Our target is a phage tail assembly protein from Parasphingorhabdus sp.: MADTEYVLLHPVTVTFKNQQGEREESIDKVSIREPRGKDMRALNNVHGDIAMSMEMVERLTNLDRVFVDEMHAADLAGIGEIIEGFMVPGKLTG

We start from this 65-residue minibinder: SKEEIYERYREKKEKKAEERLEEAGSELLKRILMAAFKFNLLIGLILANGDDESVAVLEALIAAD

The predicted pose of the binder on its target:
């Protein structure tokens, strides 16, 4: 099991609306799993380097896109470092 | 300077990307690694032009193993 937890420097709060009103959802950490071949295959049809990277973050954190769209650049950098570590061919990273 | 800090970050990311691309066994993985590299450069540029906290994060990323 190689899910990696990353504590956000800037917690994210998102407001969801429904017919009953609004609710807020907040996160202060994310759980990042290692990519699988199916995750990489899903990116084959994603156009644009930024879009590909954001899709990978969404898939590996299992977060709704609205949370990823609100993340601070510093936290995206931290998550990106972890994801890059998973992309080392032939090696397991912790 | 901000330009100097960003350039150091870019050089570190280029070296890492070259190493990972040499090890990549498939074209799909190479595309994903290049996408990640370009995304990281954009983030680095944003951090380099941000407040003191953002610059400190960028300096820490440069120093990380």
């Amino acid at each position: 099991m190689a899910d990696t937890e990353y504590v956000l420097l800037h917690p994210v709060t998102v407001t969801f609306k429904n017919q009953q009103g609004e609710r807020e959802e907040s996160i202060d950490k994310v759980s990042i799993r290692e990519p699988r071949g199916k995750d990489m295959r899903a990116l084959n049809n994603v156009h644009g380097d930024i879009a590909m990277s954001m899709e990978m973050v969404e898939r590996l954190t299992n977060l709704d896109r609205v949370f990823v769209d609100e993340m601070h650049a510093a936290d995206l950098a931290g998550i990106g470092e972890i994801i890059e570590g998973f992309m080392v061919p032939g090696k397991l990273t912790g | 300077s901000k330009e100097e800090i960003y350039e150091r970050y870019r050089e570190k990311k280029e070296k890492k990307a070259e190493e990972r691309l040499e090890e990549a066994g498939s074209e799909l993985l190479k595309r994903i690694l290049m996408a990640a590299f370009k995304f990281n450069l954009l983030i680095g540029l944003i951090l380099a032009n941000g407040d003191d906290e953002s610059v400190a994060v960028l300096e820490a990323l440069i120093a990380a193993d």

The site is mostly helical. The binder's second helix lies across a nonpolar surface that includes target Met40, Ile50, Met52 and Leu76, while its first helix offers positive charges to target Glu81 and Glu84. Every structure and outcome here comes from computer prediction, with nothing measured at the bench. Each mutant carries swaps in the binder and is compared with the parent, the best design so far.

## Mutant 1

With Ala35→Trp + Ser54→Gln, predicted affinity falls. Ala35 sits against target Asp49, Met52 and Ser53, whereas Ser54 only grazes the target. The mutant cannot be placed reliably, but tryptophan may simply be too large for the alanine's niche.

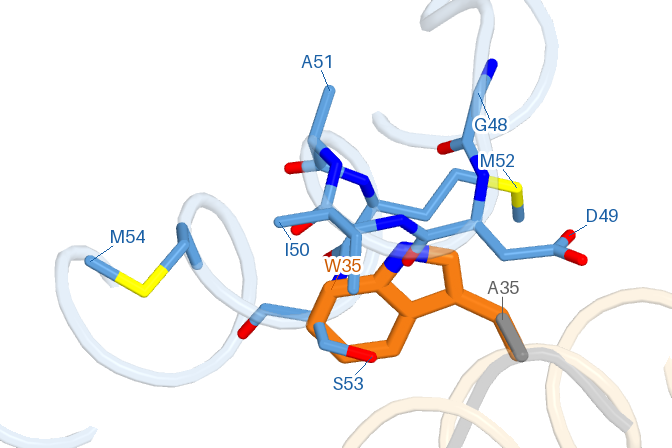
Ala35→Trp overlaid on the parent's pose near target Asp49, Met52 and Ser53, with the old side chain gray, the new orange and target residues blue. Throughout, dashed lines are the polar contacts of just the one model drawn; the text follows the consensus of the predictions, so the two can differ.

## Mutant 2

Leu28→Val + Ala35→Gln + Val57→Trp is predicted to bind worse. In the parent, Leu28 touches target Met40 and Asn44, and Val57 meets target Ala74. No dependable arrangement emerges. Crowding at 35 is again plausible, though any of these swaps could contribute.

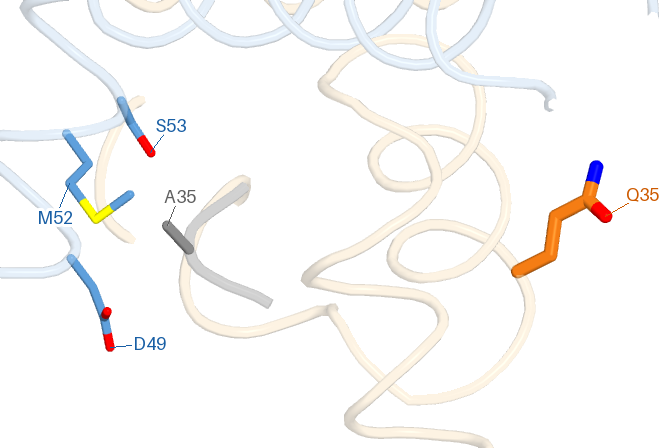
Ala35→Gln overlaid on the parent's pose, beside target Asp49, Met52 and Ser53.

## Mutant 3

Lys16→Arg + Leu29→Glu raises predicted affinity, and both swaps are kept. Leu29 hardly reached the target, but Glu29 hydrogen-bonds to the backbone of target Gly90 and Leu92. A carboxylate suits a loop's exposed amide groups, which may explain the gain. Arg16 just brushes target Glu84.

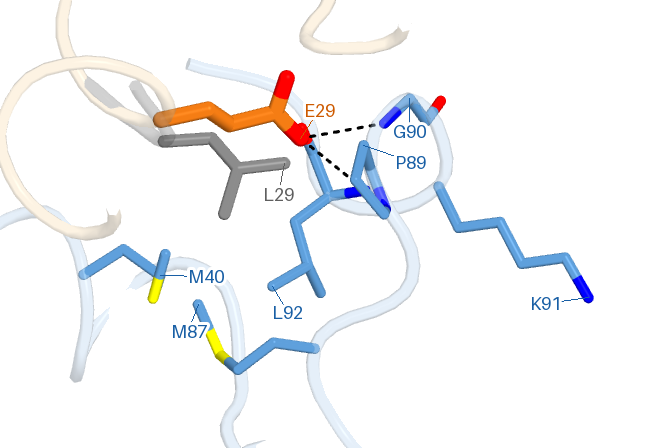
Leu29→Glu beside target Gly90, Lys91 and Leu92.

## Mutant 4

Predicted affinity falls sharply with Glu29→Val + Phe39→Met. Valine's side chain cannot make those loop hydrogen bonds, and methionine lacks the ring that rested on target Ile50, Ser53 and Met54. Either loss could matter, and the new placement is uncertain.

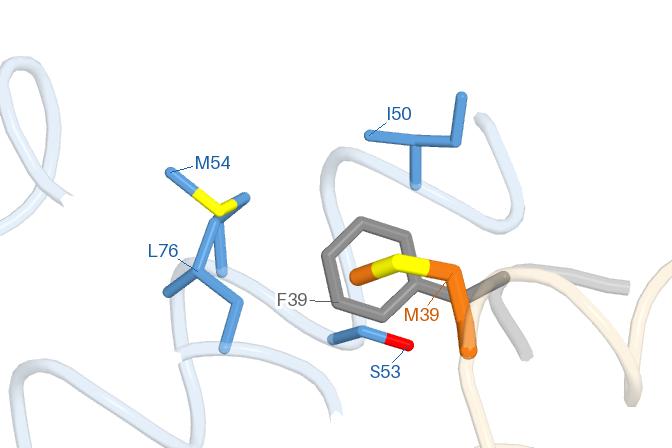
Phe39→Met with target Ile50, Ser53, Met54 and Leu76.

## Mutant 5

Glu23→Lys + Glu29→Val is predicted to bind far worse, with no trustworthy pose. Both glutamates faced the same target loop, Glu23 resting on its Pro89. Valine at 29 recurs here, which casts suspicion on it without isolating it.

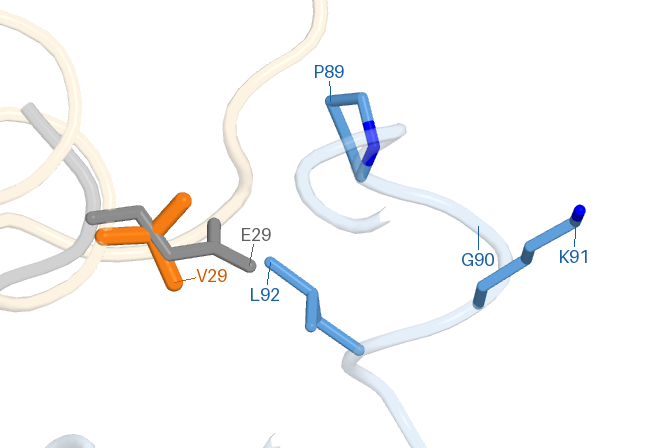
Glu29→Val near target Pro89 through Leu92.

## Mutant 6

For Glu23→Ala + Ser54→Asp, predicted affinity rises, giving us a new parent. Local contacts hardly explain it: Ala23 still meets target Pro89, and Asp54 still skims target His72. Elsewhere, binder Arg16 gains a salt bridge to target Glu81, and binder Asn40 a hydrogen bond to target Glu84.

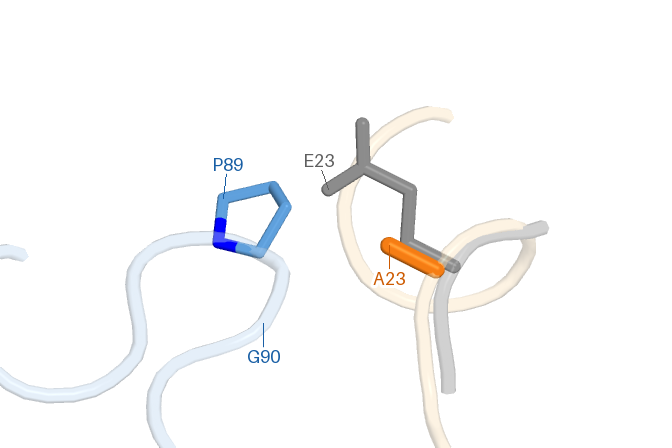
Glu23→Ala beside target Pro89 and Gly90.

## Mutant 7

Glu29→Ile + Leu61→Val brings a steep fall in predicted affinity. In this parent, Glu29 lies against target Leu92 and Leu61 against target Glu81. We have no reliable new contacts, but both replacements branch near the backbone, a shape that helices generally disfavor.

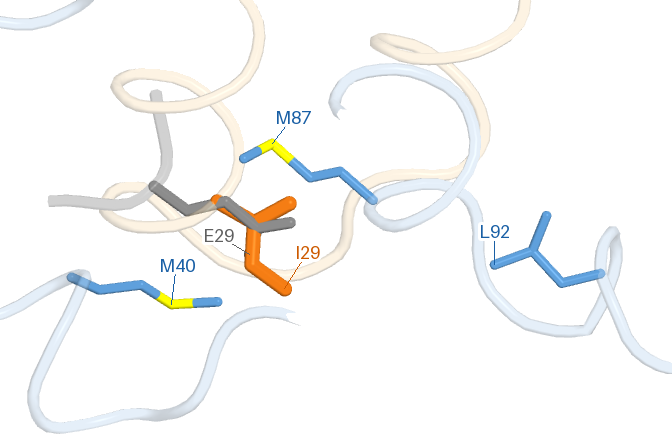
Glu29→Ile with target Met40, Met87 and Leu92.

## Mutant 8

Arg31→Lys + Phe39→Tyr is predicted to bind much worse, and its position is unresolved. Arg31 hydrogen-bonds to target Asn44 and the backbone of target Val46, a network lysine may struggle to reproduce. Tyrosine, meanwhile, would bring a hydroxyl into largely nonpolar surroundings.

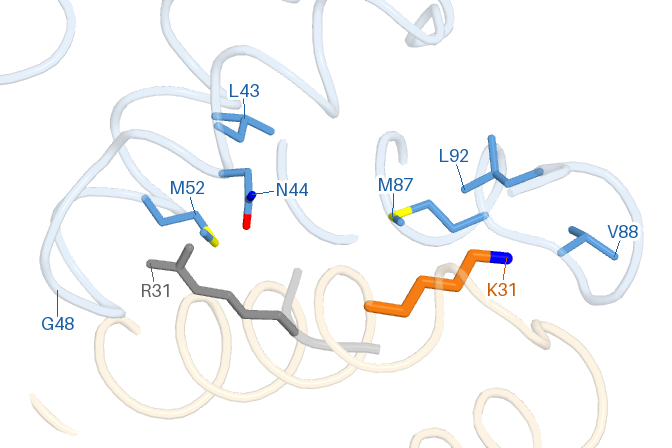
Arg31→Lys overlaid on the parent's pose, near target Asn44 and Met52.

## Mutant 9

With Arg20→Trp + Glu29→Leu, predicted affinity drops a long way. Arg20 hydrogen-bonds to the backbone of target Glu84 and leans on target Met87 and Pro89. No convincing complex appears; perhaps this edge of the site needs polar partners.

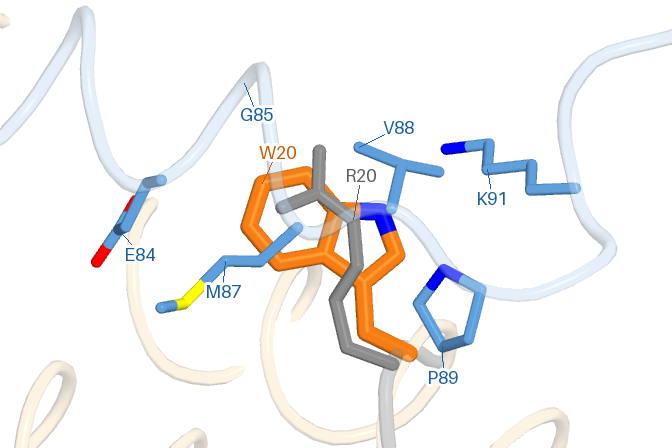
Arg20→Trp beside target Glu84, Met87 and Pro89.

## Mutant 10

Leu28→Trp + Arg31→Thr + Ile43→Arg lowers predicted affinity greatly. Without a settled pose, we can only infer why. Threonine is probably too short for Arg31's hydrogen bonds, tryptophan adds bulk near target Met40, and arginine would put charge against nonpolar target Ala73, Leu76 and Ala77.

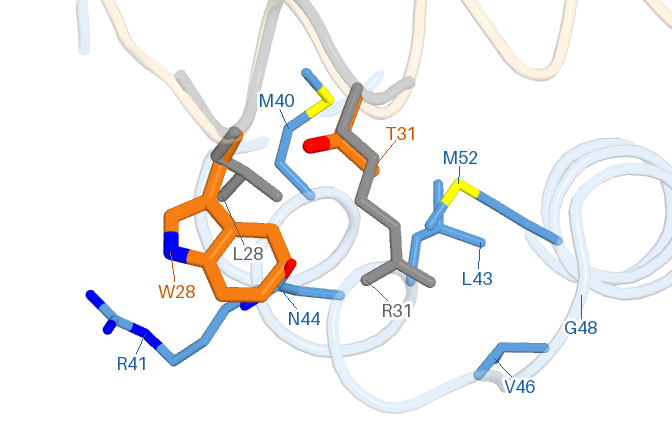
Arg31→Thr + Leu28→Trp overlaid on the parent's pose, near target Met40, Asn44 and Val46.

## Mutant 11

Leu28→Val + Ile32→Thr is predicted to bind far worse. Both positions still touch target Met40, but Val28 loses target Asn44, and Thr32 trades target Leu43 and Met52 for Met87. Smaller side chains, one of them polar, probably cover this oily patch poorly.

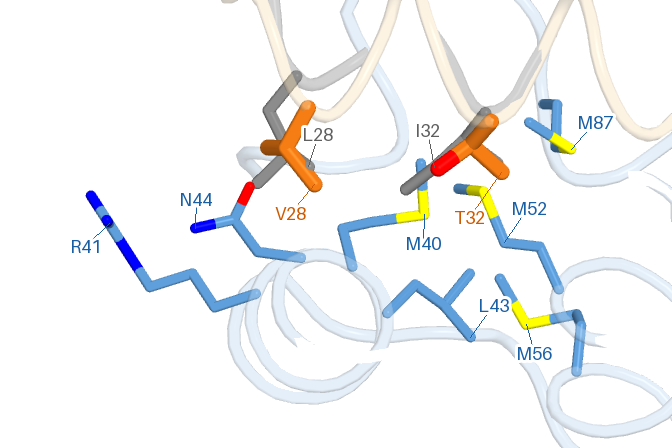
Ile32→Thr + Leu28→Val with target Met40, Leu43, Asn44 and Met52.

## Mutant 12

Predicted affinity rises with Lys38→Asn + Ile43→Leu, and we carry both forward. Position 38 exchanges its salt bridge to target Asp49 for a hydrogen bond. Leu43 keeps isoleucine's partners, while binder Phe39 now reaches target Leu76, suggesting a closer fit.

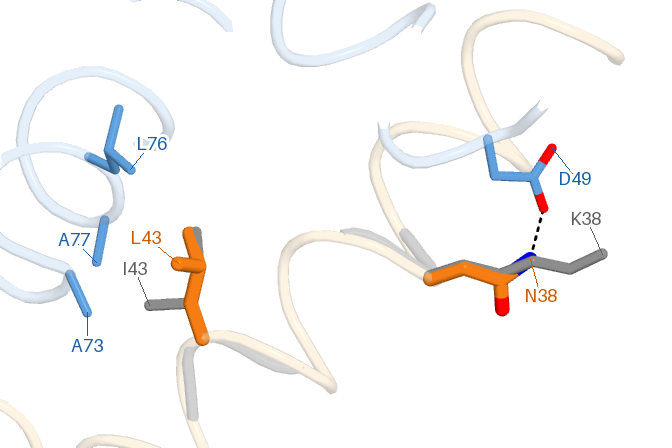
Ile43→Leu + Lys38→Asn with target Asp49, Ala73, Leu76 and Ala77.

## Mutant 13

Leu28→Arg + Ala36→Leu + Asn40→Leu is predicted to bind better and becomes the parent. Ala36 and Asn40 made only glancing contact. Now Leu36 settles against target Ile83 and Glu84, and Leu40 against target Gly80 and Glu84. That added packing may outweigh having Arg28 near the like charge of target Arg41. Binder Arg31 also trades its bonds to the target backbone for a salt bridge with target Asp49.

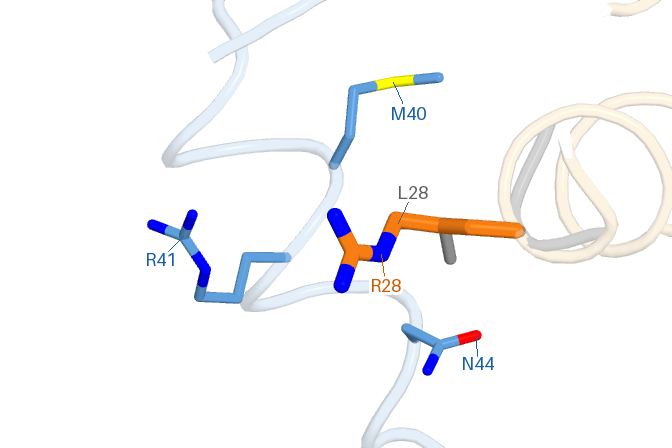
Leu28→Arg beside target Met40, Arg41 and Asn44.

## Mutant 14

Gly25→Asp + Leu61→Arg leaves predicted affinity about level, so the parent stays. Position 25 makes no lasting contact either way. Arg61 adds hydrogen bonds to target Tyr6 and the backbone of target Ala74, but binder Arg16 loses its bridge to target Glu81, possibly offsetting them.

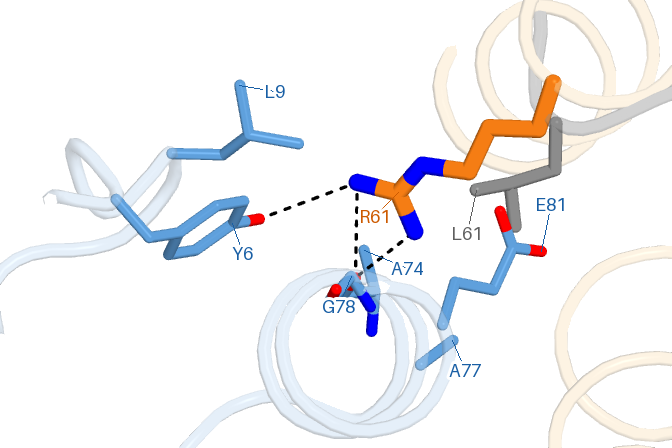
Leu61→Arg with target Tyr6, Ala74 and Glu81.

## Mutant 15

Ile32→Val + Leu61→Arg is predicted to bind about as well as the parent and is not kept. Val32 retains target Met40, Leu43 and Met52 and adds Met56 and Met87, while Arg61 repeats its trade. Valine resembles threonine in size, hinting that nonpolar character matters at 32.

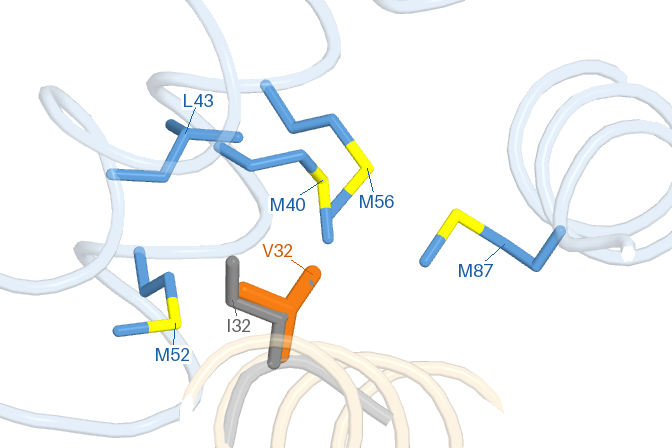
Ile32→Val among target Met40, Leu43, Met52, Met56 and Met87.

## Mutant 16

With Ser26→Asp + Asp52→Glu, predicted affinity is essentially unchanged, and the parent stands. Neither position holds on to the target before or after, which probably explains the indifference.

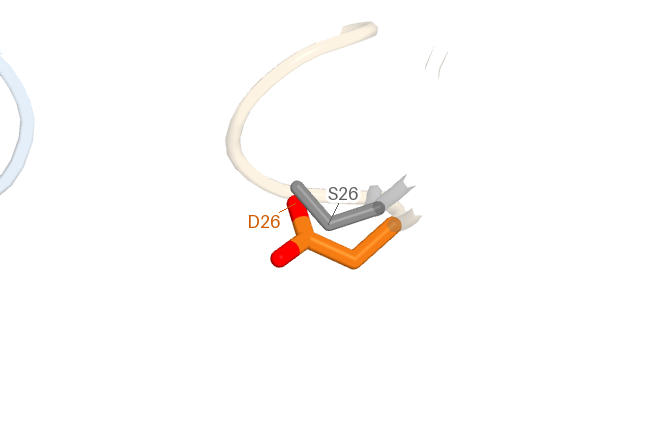
Ser26→Asp, with no target residue close enough to draw.

## Mutant 17

Predicted affinity falls with Leu40→Arg + Leu42→Glu. Arg40 gains a salt bridge to target Glu81, but binder Lys13 and Arg16 lose bridges, perhaps through competition for the same acidic patch. Glu42 still touches target Ile50, an unlikely partner for a charge.

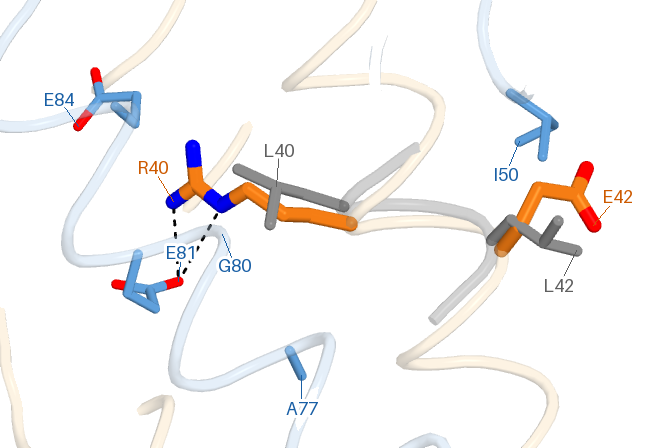
Leu40→Arg + Leu42→Glu with target Ile50, Glu81 and Glu84.

## Mutant 18

Arg28→Glu + Phe39→Ile is predicted to bind much worse. Glu28 removes the like-charge pairing but keeps only target Asn44. Ile39 keeps only target Ser53, and binder Leu42 loses target Ile50. Lost nonpolar packing is a likely cause.

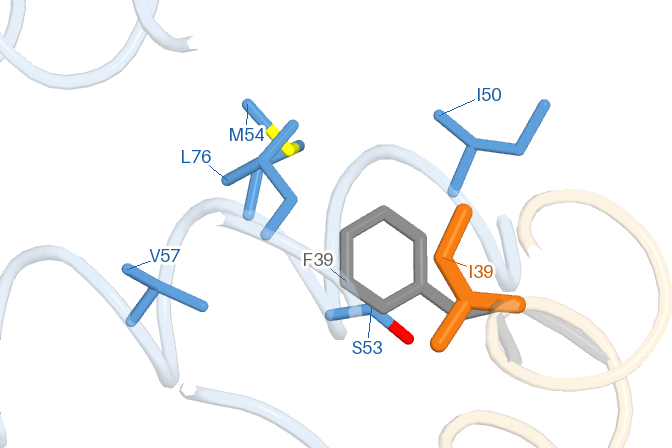
Phe39→Ile near target Ile50, Ser53, Met54 and Leu76.

## What this target wants

Our best design is mutant 13, which also carries the swaps of mutants 3, 6 and 12 and is predicted to bind far better than the start: SKEEIYERYREKKEKRAEERLEAAGSEREKRILMALFNFLLLLGLILANGDDEDVAVLEALIAAD

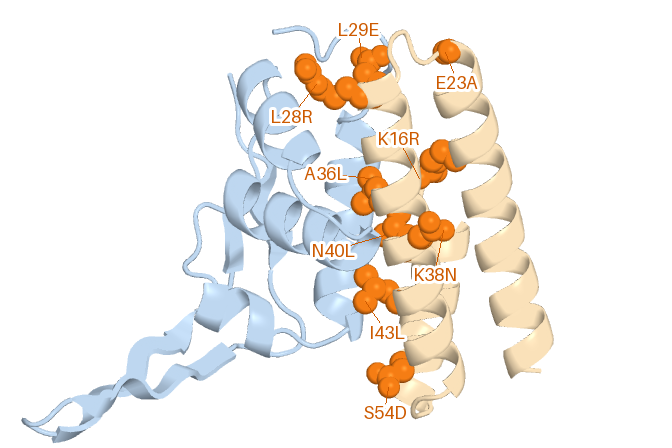
The final complex, with the target pale blue, the binder pale orange and side chains changed from the start as orange spheres.

The predictions favor a nonpolar face on the binder's second helix: isoleucine or valine at 32, small alanine at 35, phenylalanine at 39, and leucines at 36, 40, 42 and 43. Around that face they favor polar partners. Binder Lys13, Arg16 and Arg20 engage the patch around target Glu81 and Glu84, binder Glu29 meets the backbone of target Gly90, and binder Arg31 and Asn38 hold target Asp49.

They disfavor bulk at binder position 35, nonpolar replacements at 29, threonine at 32, replacing Arg31 or Phe39, and charge at 40, 42 or 43. Because the swaps always come in groups, each preference is an inference. Taken together, the predictions favor filling the nonpolar center and keeping charges at its rim.